# Designing a minibinder for a BrnT family toxin

How does a small protein cover a surface that mixes greasy side chains, charges of both signs and exposed backbone? Nonpolar groups gain from burial, but each polar group that loses its water needs a new partner. That is the problem posed by this site on a BrnT family toxin from Acetobacteraceae.

Target sequence: MTATHHAFDWHDEKSAACLAIRGFDFIYAARIFLGEVIEREDTRKDYGETRIQAVGMIEGCRYMVVYTRRGDVTWIISARRMHGKEWKKWQG

Starting binder, 90 residues: EEEVEEVEEENENGYIVKKKIVTVKKLIKILKKKGVKPVFLAKPNSKKYFLQPFESEEELKEILNYAKKNGMKVYVAVGGKSEQYVLKFQ

Folding the sequences together gives this model.
Amino acid sequence: MTATHHAFDWHDEKSAACLAIRGFDFIYAARIFLGEVIEREDTRKDYGETRIQAVGMIEGCRYMVVYTRRGDVTWIISARRMHGKEWKKWQG
Amino acid sequence: EEEVEEVEEENENGYIVKKKIVTVKKLIKILKKKGVKPVFLAKPNSKKYFLQPFESEEELKEILNYAKKNGMKVYVAVGGKSEQYVLKFQ
């Protein structure tokens, strides 16, 4: 069962930096959770918490949102565009 | 009366935040014109953003009236950038 994503939070400075650097904020990125997402635990290093990579679509473009669960809140840590070569590699 | 009042405000963390002050009726018109479906609601003193999907204009009206009654901010994301709306009382 996919985790329900109703309530979101994040560090405001991270969302602002994402907007400034990548052209979208975390409100926009959270739209992936309106559709189907593919989720995988992020084991690239020990973060001291469980981090989940969620990949989904917004307006025909693919995005990766990294989040952690904090109670009933989906805490967004980072978000970025996922391009075709990266998508193929990420699928395995 | 077509124009939307815009106000800049410095938040607790020193960031400048732009908000648009509108009526419920005006916001519905704006969202229909933009073709935007999702809205997020946030209480004025809370950092939680609540995703509010809706399927009809009537559901949207109910969501926005609830937000107005409770003083909630409404966030709408179009083209990568979100816009913040505050609903004014009649």

All structures and outcomes here are computed predictions, so experiments might tell a different story.

In the starting model, binder Tyr49 and Leu51 form backbone hydrogen bonds with target Phe8 and His6, while binder Phe40 rests against target Phe8, Ile27 and Ala30. Binder Gly80 and Ser82 hydrogen-bond to target Asp25, and binder Lys47 and Lys48 form salt bridges with target Asp12 and Asp72.

Every swap is in the binder. Each candidate is built from and compared with the reference, the best design so far.

## 1. Tyr75Pro

What happens to binding in the Tyr75Pro candidate? It is predicted to go down, so the starting design remains the reference.

Tyr75 lies in a binder strand and touches target Ile27. Proline keeps that contact, but the salt bridge from binder Lys48 to target Asp72 disappears. Proline lacks a backbone NH and fits poorly in most strands, so it may disturb the sheet that positions other contacts.

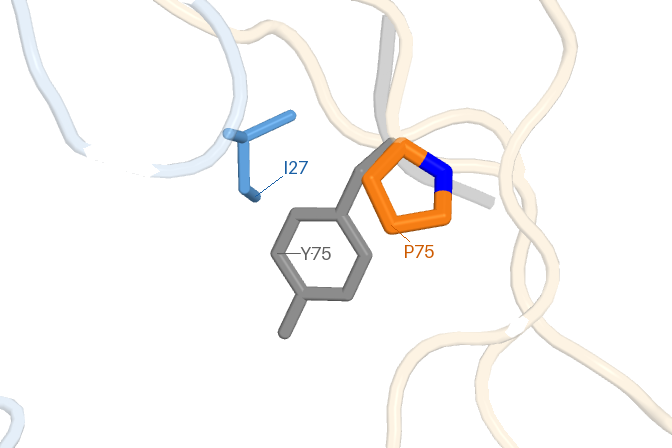
Tyr75Pro beside target Ile27, with the old side chain gray, the new one orange and the target blue. Throughout, dashed lines are the polar contacts of just the one model drawn; the text follows the consensus of the predictions, so the two can differ.

## 2. Ser82Trp

Does Ser82Trp improve affinity for the target? No, predicted affinity drops sharply, and the swap is discarded.

Ser82, in the binder's last strand, hydrogen-bonds to target Asp25 through both backbone and side chain, and lies against target Ile27. With tryptophan, no reliable bound arrangement emerges. The large indole probably needs more room than this spot offers.

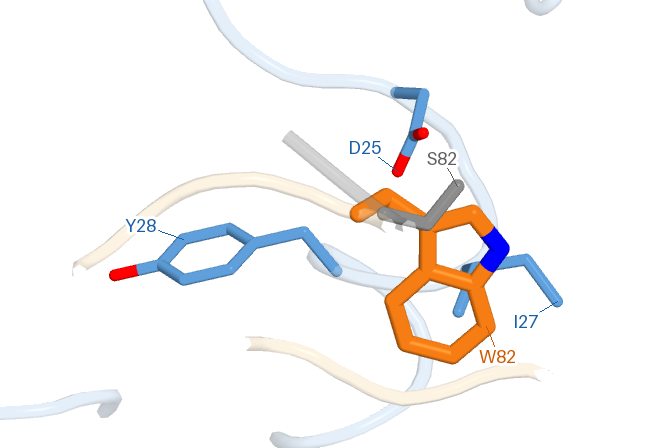
Ser82Trp laid onto the earlier design's pose, with target Asp25, Ile27 and Tyr28.

## 3. Gly80Ser

Is Gly80Ser a help, a hindrance or neither? A hindrance to predicted binding, so glycine stays.

In this binder loop, serine preserves glycine's backbone hydrogen bond with target Asp25, adds a bond to the backbone of target Gly23 and touches target Phe24. However, binder Ala77 loses its backbone hydrogen bond to target Arg31. Accommodating a side chain may shift the loop at a cost greater than the new contacts repay.

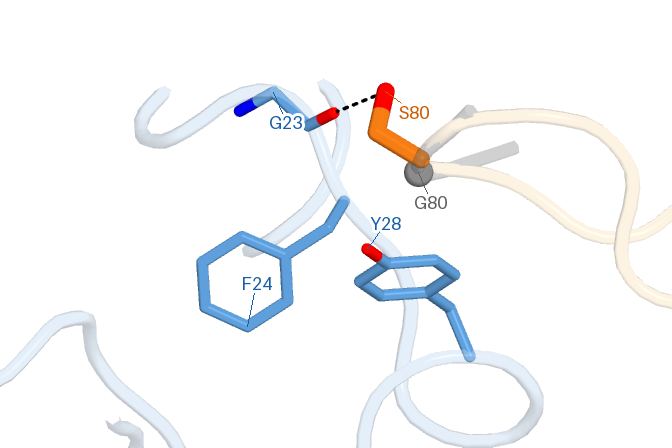
Gly80Ser with target Gly23, Phe24 and Tyr28.

## 4. Lys47Arg

Does the Lys47Arg candidate bind more tightly or more loosely than the reference? More tightly, by prediction, and it becomes the reference.

This loop lysine forms a salt bridge with target Asp12. Arginine keeps it, bridges to target Asp9 as well and hydrogen-bonds to the backbone of target Trp10. Its broad guanidinium group can serve several acceptors at once, which plausibly suits this acidic patch. Elsewhere, binder Asn13 gains a hydrogen bond to target Asp12, and binder Leu51 reaches target Phe33.

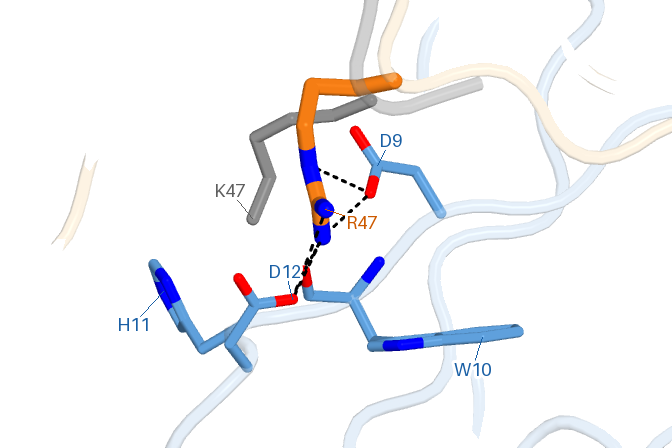
Lys47Arg with target Asp9, Trp10, His11 and Asp12.

## 5. Lys48Ser and Lys81Arg

Do Lys48Ser and Lys81Arg together improve binding, or are they a liability? Neither; the pair is predicted to be neutral and is not kept.

Serine at loop position 48 gives up the salt bridge with target Asp72 and only grazes target Ala7, Phe8 and Val73. Arginine at strand position 81 touches target Leu19, as lysine does. Binder Tyr49 and Leu51 also lose their respective packing against target Phe8 and Phe33. The bridge may be dispensable, though one swap could be masking the other.

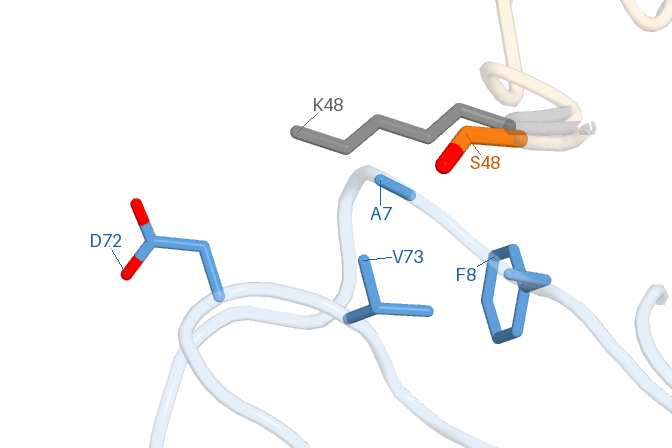
Lys48Ser with target Ala7, Phe8, Asp72 and Val73.

## 6. Gly79His

What happens to binding with Gly79His? It is expected to fall steeply, and the reference stands.

Binder Gly79 sits in a loop, just brushing target Gly23 and Tyr28. The histidine candidate cannot be placed on the target with confidence. The loop may depend on glycine's small size or on backbone angles that other residues adopt reluctantly.

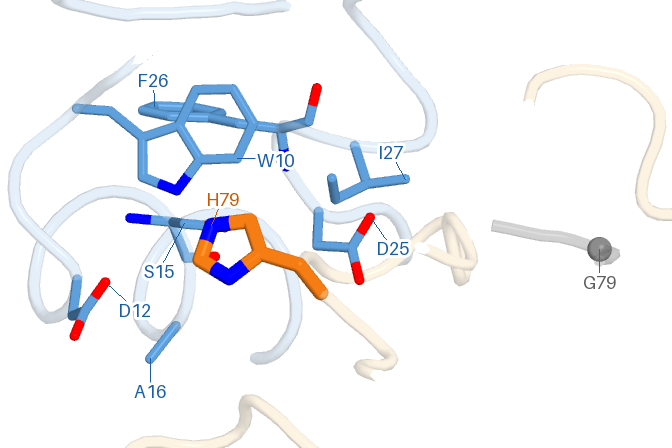
Gly79His laid onto the earlier design's pose, with target Trp10, Asp12, Ser15, Ala16, Asp25, Phe26 and Ile27.

## 7. Ser82Tyr

Does Ser82Tyr raise affinity? No, computed affinity is far lower, so serine remains.

Serine fits closely against target Asp25 and Ile27, whereas tyrosine yields no trustworthy model of the complex. Both carry a hydroxyl, but tyrosine holds it at the far end of a ring. As with tryptophan, bulk is the likely difficulty.

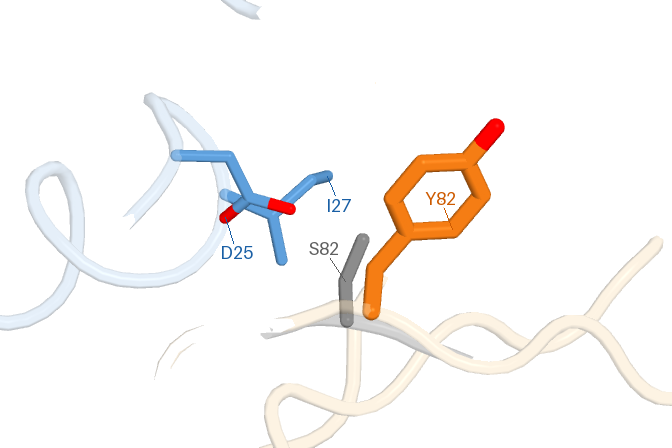
Ser82Tyr with target Asp25 and Ile27.

## 8. Phe40Asn

What is the verdict on Phe40Asn: help, hindrance or neither? A severe hindrance to modelled binding, and the swap is dropped.

From its binder strand, Phe40 covers the nonpolar patch of target Phe8, Ile27 and Ala30. With asparagine, the binder's placement becomes uncertain. A short polar amide presumably cannot replace the ring's hydrophobic surface.

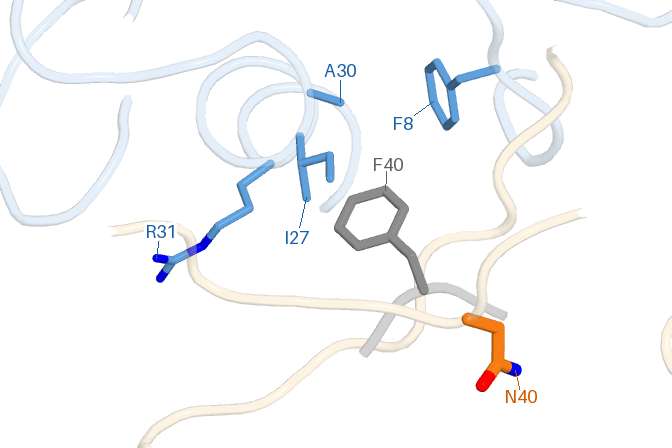
Phe40Asn with target Phe8, Ile27, Ala30 and Arg31.

## 9. Phe50His

Does Phe50His tighten or loosen the binder's hold? Neither; it is predicted to bind about as well, and the reference is unchanged.

In the reference, this strand phenylalanine leans on target His6 and Ala7. Histidine only skims them, and binder Asn13 loses its hydrogen bond to target Asp12. The phenyl ring here seems to contribute little.

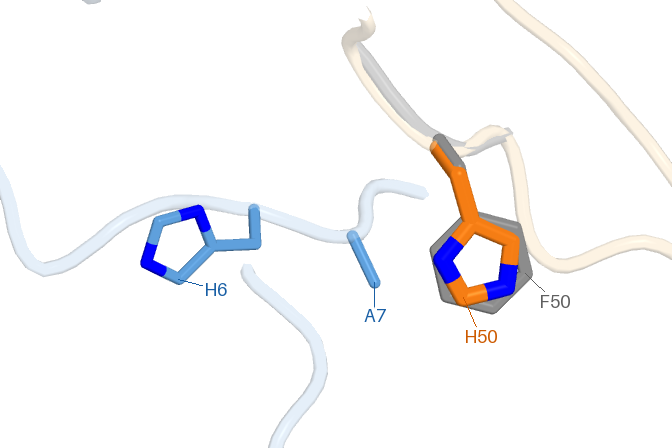
Phe50His with target His6 and Ala7.

## 10. Val78Ser

Does Val78Ser improve binding, or is it a liability? It improves predicted binding and is carried forward.

This strand valine has no lasting contact with the target, while serine lightly touches target Tyr28, Arg31 and Glu59. Next door, binder Gly79 gains a backbone hydrogen bond to target Glu59. A smaller, polar residue may let the loop settle against this charged area, outweighing the lost contacts of binder Leu51 with target Phe33 and binder Lys81 with target Leu19.

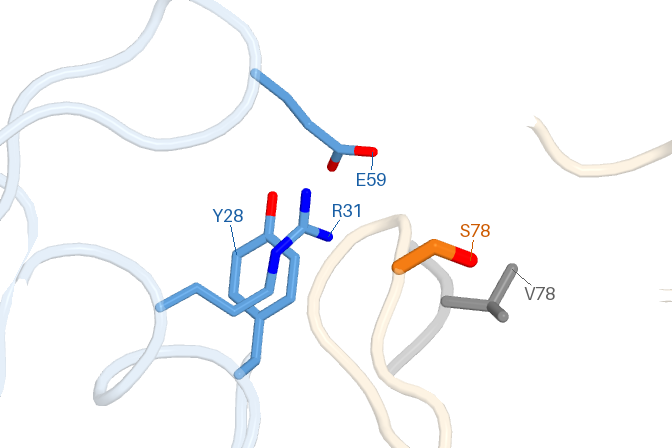
Val78Ser with target Tyr28, Arg31 and Glu59.

## 11. Gly80Ile

How does binding respond to Gly80Ile? It is predicted to go down a long way, so glycine is retained.

Isoleucine touches target Gly23 but forfeits the backbone hydrogen bond with target Asp25. Binder Gly79 loses its bond to target Glu59, and binder Phe40 its contact with target Arg31, although binder Lys81 regains target Leu19. Together with Gly80Ser, this suggests that a side chain distorts the loop, and that a bulky, branched one costs more.

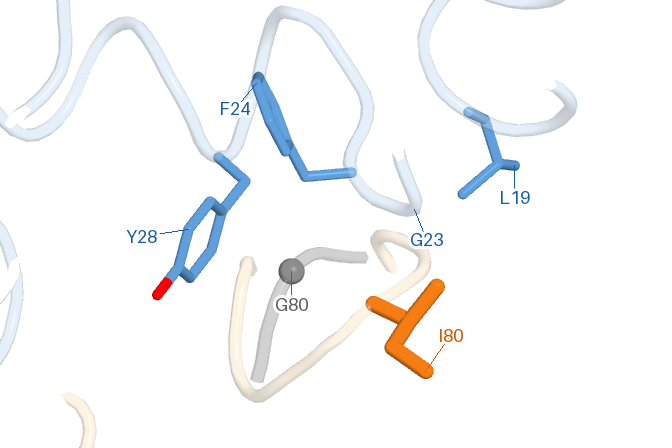
Gly80Ile with target Leu19, Gly23, Phe24 and Tyr28.

## 12. Ala42Arg and Phe50His

Do Ala42Arg and Phe50His together improve affinity? Yes, predicted affinity improves, and both enter the reference.

Neither alanine nor arginine at strand position 42 makes steady contact with the target. Histidine at position 50 trades packing against target Ala7 for glancing contact with target His6 and Ala7. These contacts do not explain the gain. Phe50His alone is neutral on an earlier reference, which hints at a role for arginine, but Ala42Arg is not tested alone.

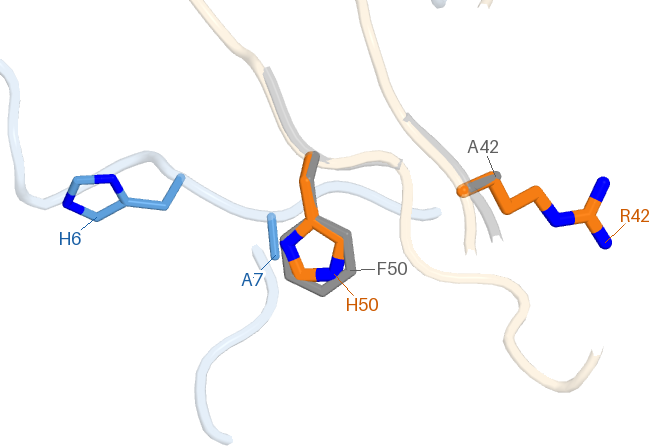
Phe50His and Ala42Arg with target His6 and Ala7.

## 13. Ser82Trp

On the current reference, is Ser82Trp a help, a hindrance or neither? A large hindrance to predicted binding, and it is set aside.

This time tryptophan can be placed, keeping the hydrogen bonds to target Asp25 and resting against both that residue and target Ile27. The losses lie elsewhere: binder Asn13, Tyr15 and Phe40 part from target Asp12, Glu13 and Arg31, respectively. Making room for the ring may displace the binder as a whole.

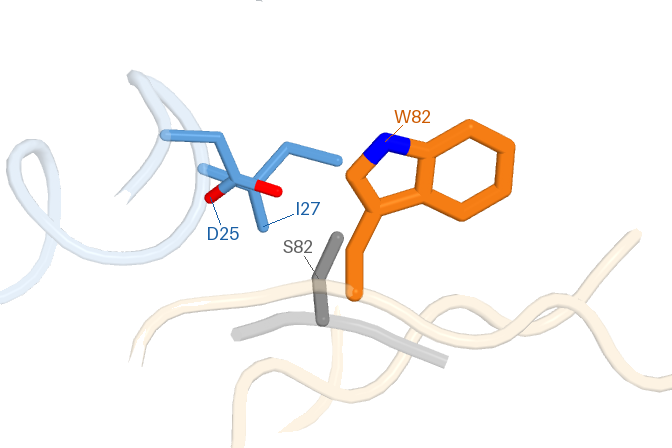
Ser82Trp with target Asp25 and Ile27.

## 14. Ala77Ser

Does the Ala77Ser candidate bind more tightly or more loosely than the reference? More loosely, in the prediction, so alanine stays.

At this strand position, both residues nestle against target Ile27 and Tyr28 and make a backbone hydrogen bond to target Arg31. Binder Lys81 recovers target Leu19, but binder Gly79 loses its bond to target Glu59. The added hydroxyl finds no hydrogen-bond partner on the target and may be costly to bury.

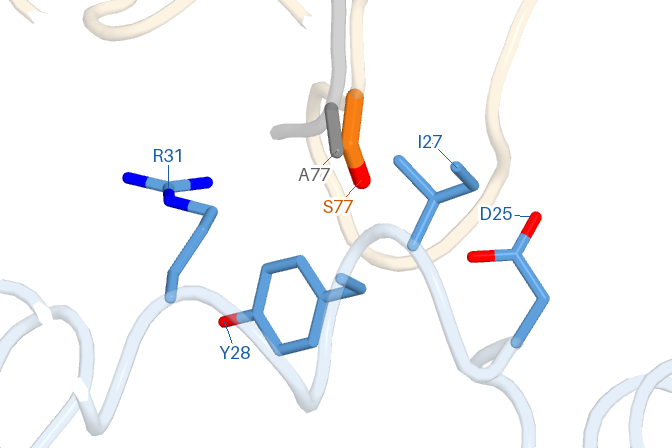
Ala77Ser with target Asp25, Ile27, Tyr28 and Arg31.

## 15. Pro38Asp

Is Pro38Asp an improvement or a liability? It improves computed binding and joins the reference.

This strand proline lies against target Arg31 and Leu34. Aspartate keeps the leucine contact and forms a salt bridge with the arginine. Giving that positive charge a partner, with no contacts lost elsewhere, is the likely source of the gain.

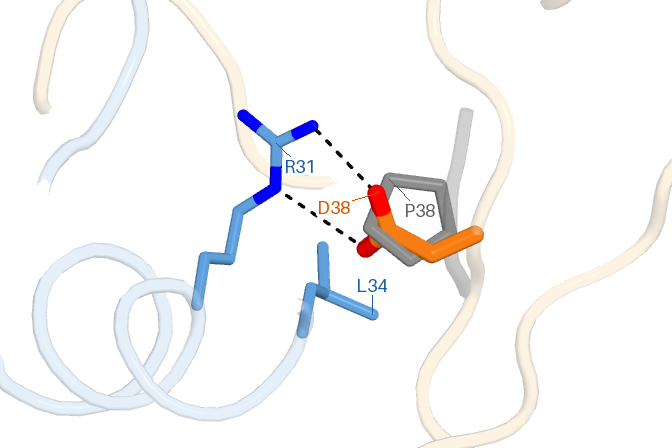
Pro38Asp with target Arg31 and Leu34.

## 16. Tyr75Arg

What happens to binding in the Tyr75Arg candidate? It is predicted to fall sharply, and the reference holds.

Arginine still touches target Ile27, but binder Tyr15 loses contact with target Asp12 and Glu13, and binder Tyr49 no longer packs against target Phe8. Since proline also reaches the isoleucine and fares worse than tyrosine, that contact alone seems insufficient. The aromatic ring may help seat the wider interface.

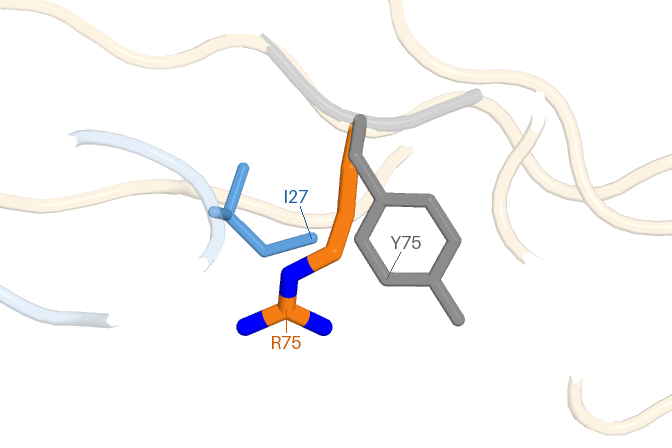
Tyr75Arg with target Ile27.

## The final design and what the target wants

The best design is candidate 15, which carries Pro38Asp, Ala42Arg, Lys47Arg, Phe50His and Val78Ser. It is predicted to bind far better than the start, and its interface is modelled with confidence.

Final sequence: EEEVEEVEEENENGYIVKKKIVTVKKLIKILKKKGVKDVFLRKPNSRKYHLQPFESEEELKEILNYAKKNGMKVYVASGGKSEQYVLKFQ

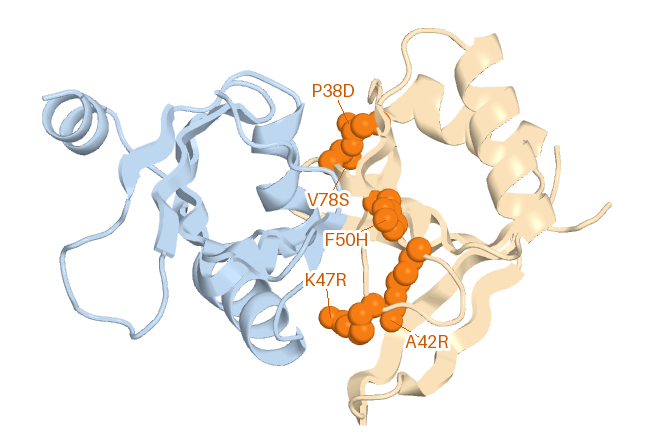
The whole final complex, with the target pale blue, the binder pale orange and side chains that differ from the start as orange spheres.

The predictions favor a nonpolar center, with aromatic binder Phe40 and Tyr75 against target Ile27 and a small, nonpolar Ala77 nearby. Binder Tyr49 and Leu51 supply backbone pairing and further packing, though no swap tests them. Around this center, they favor complementary charges: binder Arg47 for target Asp9 and Asp12, and binder Asp38 for target Arg31. Binder position 50 accepts either phenylalanine or histidine.

Near target Asp25 and Glu59, the preference is for small residues that let the binder's backbone approach: serine at 78 and 82, and glycine at 79 and 80. The predictions argue against large rings at binder position 82, side chains on those glycines, polar replacements at 40 or 77, and proline or arginine at 75, even when a swap preserves its own local contacts.